User: What surface does this minibinder cover on its target, a bacterial HPr domain-containing protein?

Target: MKDNNITVNLPRNTEDHPVAMLVQIASRFQSRIYMSEGSRRVNAKSIMGMMALGLNNGSKLYVSAEGEDEEAAITAISDYLLGEAI

Starting binder: SGMPLRLLKRHARKSLPIARWLARKWRARVGGRASGADERAVDSAVGAFRDIVNEVVGIPDDADVSPRRLAQLKDKLASDFVTVVKAIEAL

Predicted complex (target, then binder):
Amino acid sequence: MKDNNITVNLPRNTEDHPVAMLVQIASRFQSRIYMSEGSRRVNAKSIMGMMALGLNNGSKLYVSAEGEDEEAAITAISDYLLGEAI
Amino acid sequence: SGMPLRLLKRHARKSLPIARWLARKWRARVGGRASGADERAVDSAVGAFRDIVNEVVGIPDDADVSPRRLAQLKDKLASDFVTVVKAIEAL
């Protein structure tokens, strides 16, 4: 299992849907991926769960990945949430 | 699930334009290089997602929907959205 604590830092963009982009990124990986904020824990591959959680700048999220590609998954998710990847 | 019906309907309603936006981005990226089978897979996936969204949104706000049924609807929405995502990543 690989994990990271991330403070969300996404660029402001009215045309992008960051929750959907995260689900798309997460869905590329075999690993099980979960996002937590406080007591809420959601599957990063679930658009409904991720919309309920939201991705608000300044929010602190705990991200975990477990599987064959767990390190690549945690890196890609972390890079996206920090505004560093495309 | 734990998500009340009204909130599930709101998220479902908002997610359909997002699925269509993903499909439009895919078409712009692949242009004419997509096969007929690829186009049909994307159209079928978006159609199936639209159908479950319309089913959920069509439930009256005051309907008495069990927690188990709400969880099933939430799971179906999530899985059908993943099918859209997988179809557009085939290229």
């Amino acid at each position: 299992m690989k994990d990271n604590n991330i403070t969300v830092n996404l660029p402001r963009n009215t045309e992008d849907h960051p929750v959907a982009m995260l689900v798309q990124i997460a869905s590329r990986f075999q690993s099980r991926i979960y996002m937590s904020e406080g007591s809420r824990r959601v599957n990063a591959k679930s658009i409904m769960g991720m919309m309920a959680l939201g991705l608000n700048n300044g929010s602190k999220l705990y991200v975990s990945a477990e599987g064959e590609d767990e390190e690549a998954a945690i890196t890609a998710i972390s890079d996206y949430l920090l505004g560093e990847a495309i | 699930s734990g998500m009340p019906l009204r909130l599930l309907k709101r998220h479902a309603r908002k997610s359909l334009p997002i699925a269509r936006w993903l499909a439009r981005k895919w078409r712009a990226r692949v242009g004419g290089r997509a096969s007929g089978a690829d186009e049909r897979a994307v159209d079928s996936a978006v159609g199936a997602f639209r159908d479950i969204v319309n089913e959920v949104v069509g439930i009256p706000d005051d309907a008495d929907v069990s927690p188990r049924r709400l969880a099933q609807l939430k799971d179906k929405l999530a899985s059908d959205f993943v099918t859209v995502v997988k179809a557009i990543e085939a290229l």

Advisor: It covers a largely helical patch, with hydrophobic Val23, Ile47, Met48 and Met51 alongside polar His17, Gln24, Arg28 and Ser46. The binder meets it with helices 1 and 3. All structures and outcomes here are computed predictions, with nothing measured experimentally.

User: What does Phe81Leu do in the binder's helix 3?

Advisor: Phe81 rests against the target's Val23 and Ile47. The swap is predicted to diminish binding sharply. No reliable pose emerges, so the reason is an inference: leucine may be too small to replace the ring.

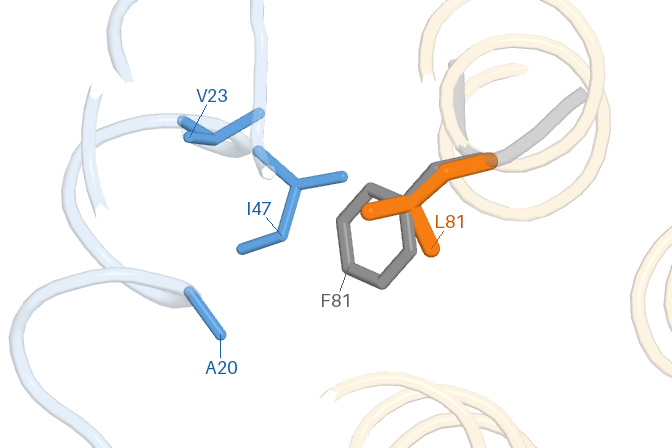
Phe81Leu overlaid on the earlier pose, with the old side chain gray, the new one orange, and target Ala20, Val23 and Ile47 blue. Here and below, any dashes link polar atoms that lie close in one sampled model; the discussion ignores those that don't recur across predictions.

User: And Trp21Asp, in helix 1?

Advisor: Trp21 lies over the target's Asp16, His17 and Met21. This variant comes out far behind in the prediction and cannot be placed with confidence. The starting binder probably depends on that broad contact.

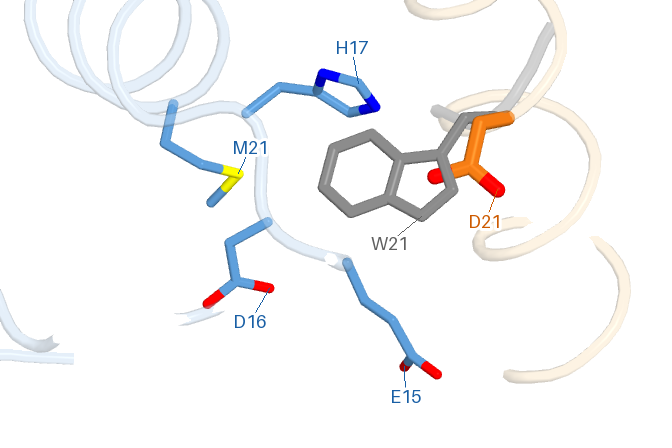
Trp21Asp overlaid on the earlier pose, with target Glu15, Asp16, His17 and Met21.

User: How about Phe81Ile?

Advisor: This again replaces the ring touching the target's Val23 and Ile47. It is far inferior by the score, with no dependable pose. Hydrophobicity alone seems insufficient here.

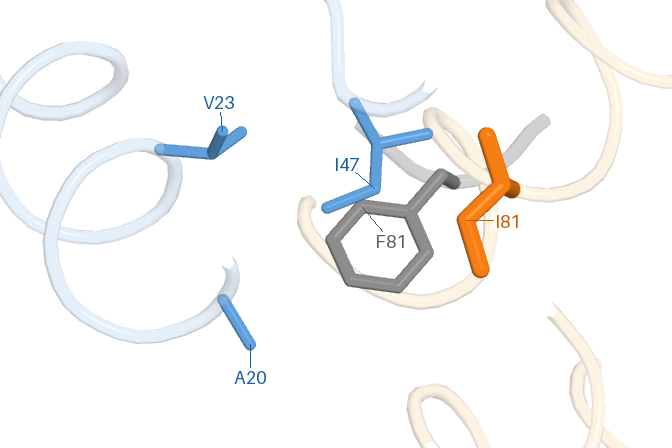
Phe81Ile beside target Ala20, Val23 and Ile47.

User: What happens with Met3Gln and Glu89Ser together?

Advisor: Met3, in a binder loop, grazes the target's Met48 and Ala52, while Glu89 in helix 3 forms a salt bridge with its Arg28. The pair falls far behind in the prediction, so the start remains the running best. The pose is uncertain, and neither swap can be blamed separately.

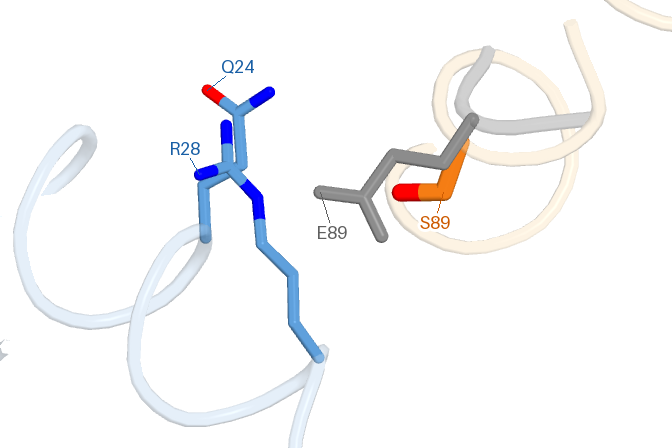
Glu89Ser beside target Gln24 and Arg28.

User: What about Ala78Asp, in helix 3?

Advisor: Ala78 sits against the target's Ser46. This swap is predicted to boost binding greatly and joins the running best. Asp78 hydrogen-bonds to Ser46 and to the target backbone at Ile47 and Met48, and the binder's Lys74 also gains a bond to Ser46. Backbone NH groups at the start of a helix lack their usual partners, so a carboxylate likely suits this spot by capping the target's helix.

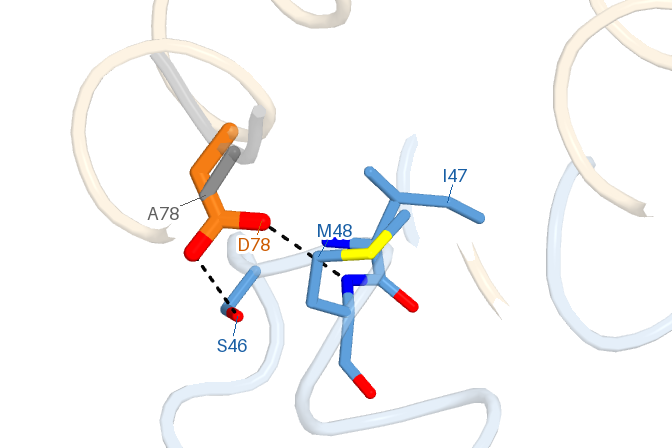
Ala78Asp with target Ser46, Ile47 and Met48.

User: How does Lys14Glu with Trp21Asp compare?

Advisor: In helix 1, Lys14 touches the target's Met51, and Trp21 covers its Asp16, His17 and Met21. By the score, the pair is far inferior to the running best. No trustworthy pose results. Losing the tryptophan's packing with nothing to compensate is a plausible cause, though Glu14 may contribute.

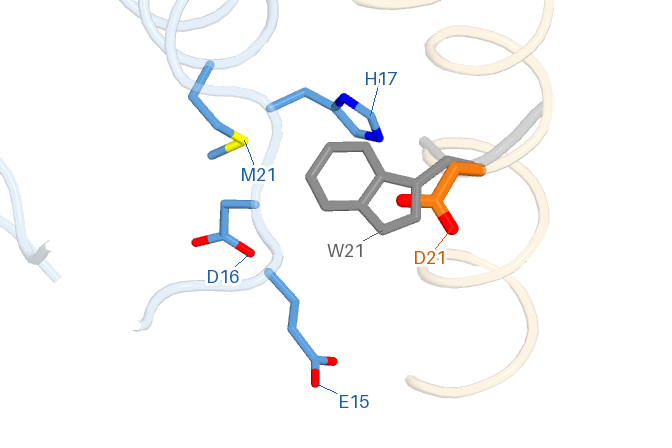
Trp21Asp from this pair, overlaid on the earlier pose, with target Glu15, Asp16, His17 and Met21.

User: What does Ser15Ala do?

Advisor: Ser15, in helix 1, only brushes the target's Ile47, Met48 and Met51. Alanine comes out ahead in the prediction and is carried forward with Asp78. Its contacts are just as faint, so they do not explain the gain. Alanine may stabilize the helix and suit these nonpolar neighbors better than a hydroxyl does.

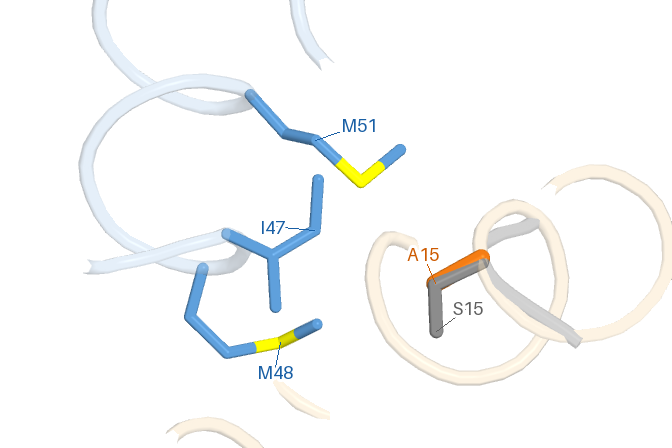
Ser15Ala facing target Ile47, Met48 and Met51.

User: And Lys25Tyr, farther along that helix?

Advisor: Lys25 hardly reaches the target's Asp16 and Met21. The prediction is about level, and the swap is not kept. Tyr25 leans on Met21, and the binder's Trp26 gains packing and a hydrogen bond with the target's Gln24. Extra contacts evidently need not improve a design.

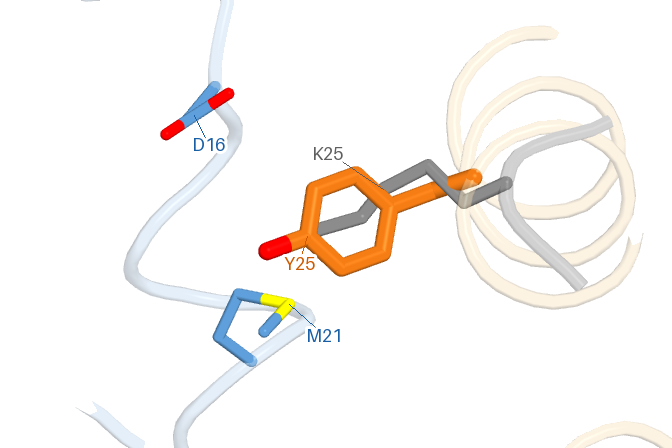
Lys25Tyr near target Asp16 and Met21.

User: What comes of Ile18Val?

Advisor: Ile18, in helix 1, meets the target's His17. Predicted binding is essentially unchanged, so isoleucine stays. Valine still reaches His17, while the target's Met51 trades contact with the binder's Lys14 for its Ala15. The extra carbon appears dispensable.

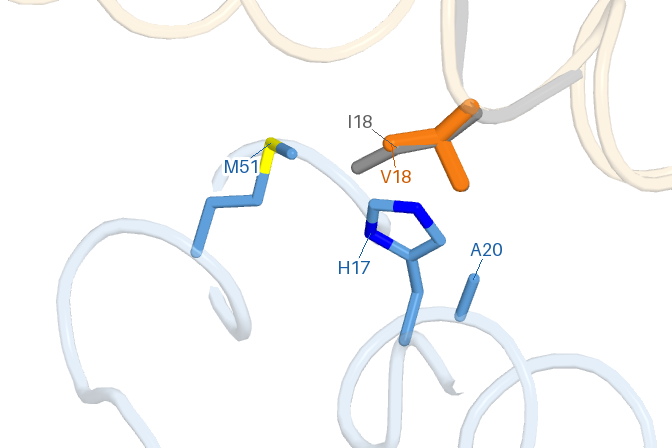
Ile18Val with target His17, Ala20 and Met51.

User: How does Phe81Tyr fare?

Advisor: Phe81 contacts the target's Val23 and Ile47. The variant roughly ties by the score and is not adopted. Tyrosine keeps both contacts, while the binder's Glu89 shifts its packing from the target's Arg28 to Gln24. This suggests that position 81 needs an aromatic ring, although the leucine and isoleucine variants also lack Asp78 and Ala15.

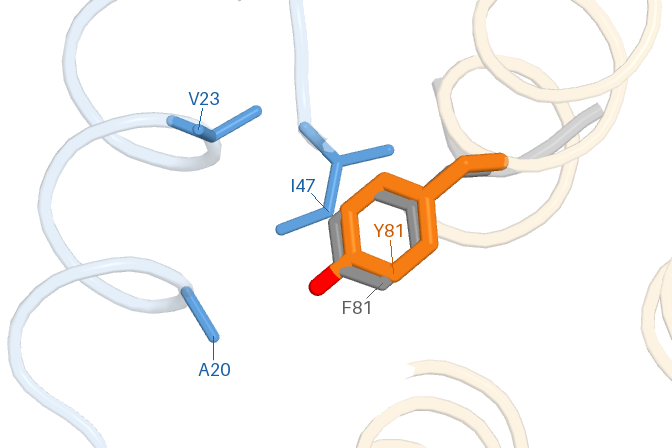
Phe81Tyr beside target Ala20, Val23 and Ile47.

User: What about Ala15Trp?

Advisor: Ala15 lightly touches the target's Ile47, Met48 and Met51. Tryptophan is predicted to diminish binding severely, leaving no reliable pose. There is probably too little room between the helices for so large a side chain.

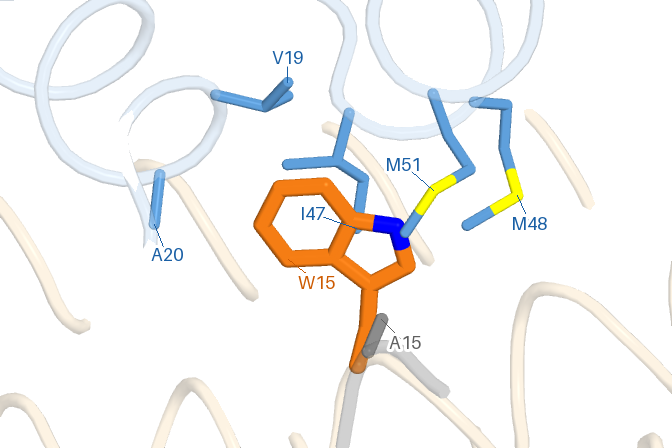
Ala15Trp with target Val19, Ala20, Ile47, Met48 and Met51.

User: And Asp78Val?

Advisor: Asp78 hydrogen-bonds to the target's Ser46 and the backbone of Ile47 and Met48. This step lands far behind in the prediction. Valine touches Ser46 and Met48 but makes none of those bonds. The binder's Leu8 and His11 also lose the target's Met48, and His11 loses Ala52, though the binder's Ile18 gains contact with target Ala20. With both alanine and valine inferior to aspartate, polar capping looks like what matters.

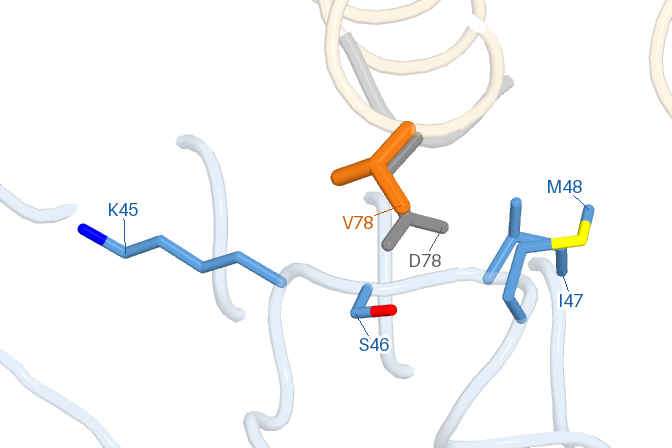
Asp78Val with target Lys45, Ser46, Ile47 and Met48.

User: What does Glu89Gly do?

Advisor: Glu89 lies against the target's Arg28 and forms a salt bridge with it. The prediction hardly moves, and the running best keeps glutamate. Glycine merely skims the target's Gln24, so the bridge seems to add little here. The earlier loss with Glu89Ser might therefore reflect Met3Gln, or a greater need for the bridge in the starting binder.

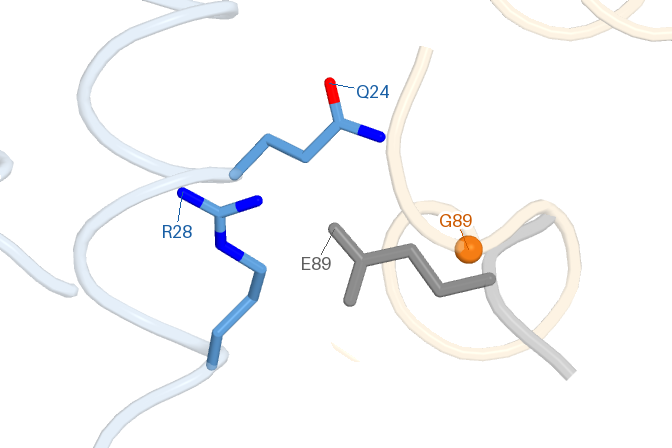
Glu89Gly near target Gln24 and Arg28.

User: How do Ala12Ile and Lys74Arg do together?

Advisor: Both positions face the target's Met48: Ala12 grazes it from helix 1, and Lys74 presses on it from helix 3. The pair is markedly inferior by the score. Ile12 now packs against Met48, but Arg74 scarcely reaches it and the binder's His11 loses it. Added bulk may disturb the fit around this methionine, though the two effects cannot be separated.

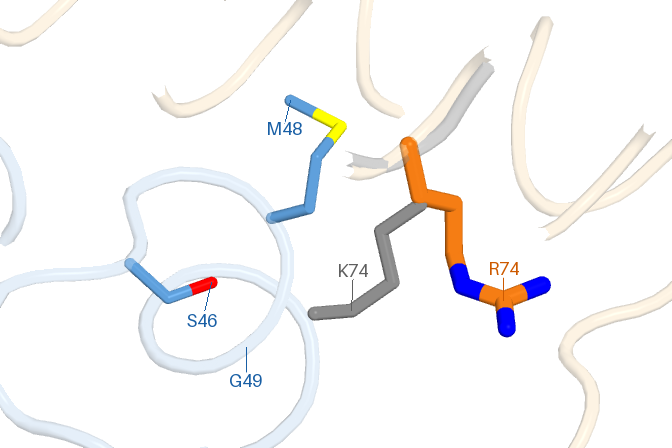
Lys74Arg with target Ser46, Met48 and Gly49.

User: What about His11Leu with Trp21Asp?

Advisor: In helix 1, His11 contacts the target's Met48, Met51 and Ala52, and Trp21 covers its Asp16, His17 and Met21. The combination is superior by the score, and both swaps enter the running best.

Leu11 keeps histidine's partners, and Asp21 hydrogen-bonds to His17. The binder's Lys25 now bonds to the target backbone at Glu15, Phe81 reaches target Ala20, and the binder's Ala15 replaces Lys14 against Met51. Since Trp21Asp fares badly in both earlier steps containing it, leucine may anchor the hydrophobic patch well enough for a polar contact to replace the tryptophan. However, no step isolates His11Leu, and the background now includes Ala15, so the credit belongs to the pair.

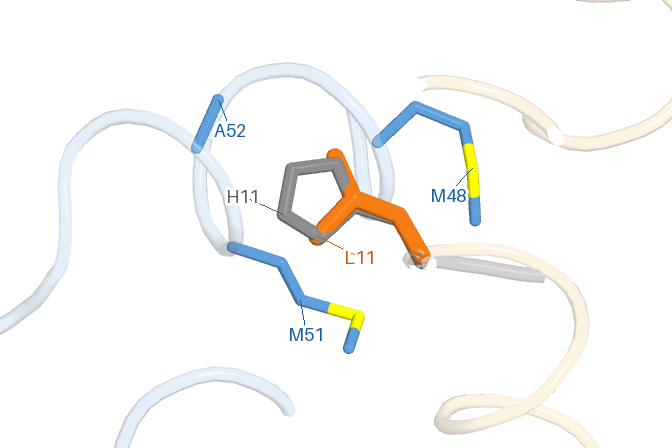
His11Leu with target Met48, Met51 and Ala52.

User: And Ala12Leu with Asp21Tyr?

Advisor: Ala12 just brushes the target's Met48, and Asp21 bonds to its His17. The prediction puts this pair far behind, so neither is kept. Leu12 packs against Met48, Tyr21 against the target's His17 and Met21, and the binder's Ile18 against target Met51. Yet the hydrogen bonds to the target's His17 and Glu15 vanish, as do Lys74's bond to Ser46 and the binder's Met3 contact with Met48. Crowding at position 12, lost polar contacts or both could be responsible.

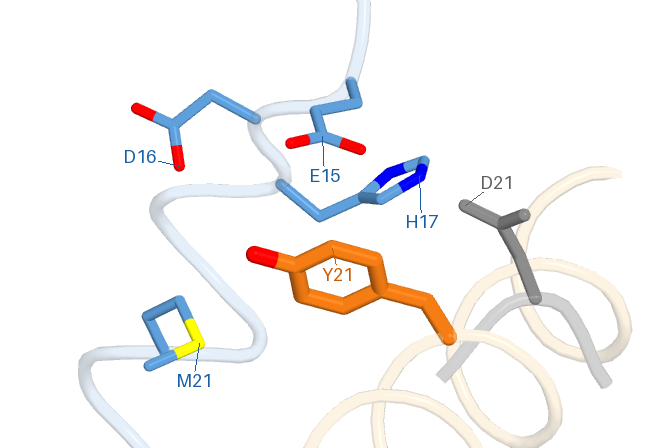
Asp21Tyr with target Glu15, Asp16, His17 and Met21.

User: Which design is best overall?

Advisor: The one carrying His11Leu, Ser15Ala, Trp21Asp and Ala78Asp, which comes out far ahead of the start in the prediction and has a confidently modelled interface.

Final binder: SGMPLRLLKRLARKALPIARDLARKWRARVGGRASGADERAVDSAVGAFRDIVNEVVGIPDDADVSPRRLAQLKDKLDSDFVTVVKAIEAL

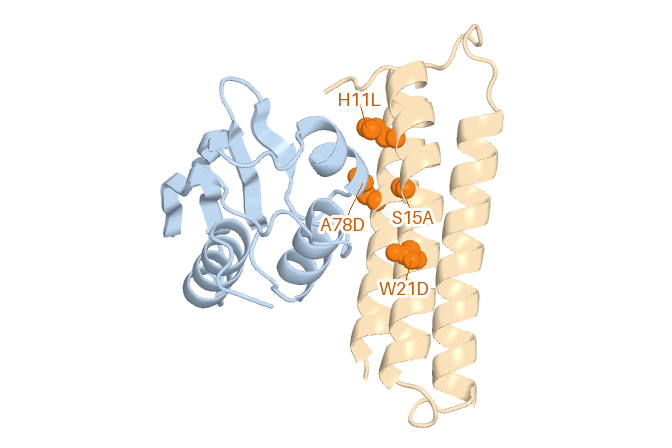
The whole final complex, with the target pale blue, the binder pale orange, and side chains that differ from the start as orange spheres.

User: What does this target want from a binder?

Advisor: The predictions favor two anchors on the binder's helix 3: aspartate at 78, bonding to the target's Ser46 and the adjoining backbone, and an aromatic ring at 81, over its Val23 and Ile47. They also favor surrounding the target's Met48 and Met51 with nonpolar groups, supplied by the binder's Met3, Leu8, Leu11, Leu77, the stem of Lys74 and a small alanine at 15.

Binder position 21 depends on context: tryptophan serves beside the target's His17, while aspartate is favored only in the design that also has Leu11 and Ala15. Positions 18, 25 and 89 tolerate the single swaps tried. The predictions argue against a nonpolar residue at 78, an aliphatic one at 81 and bulk at 15. Bulk at 12 is suspect too, though that evidence comes only from paired swaps.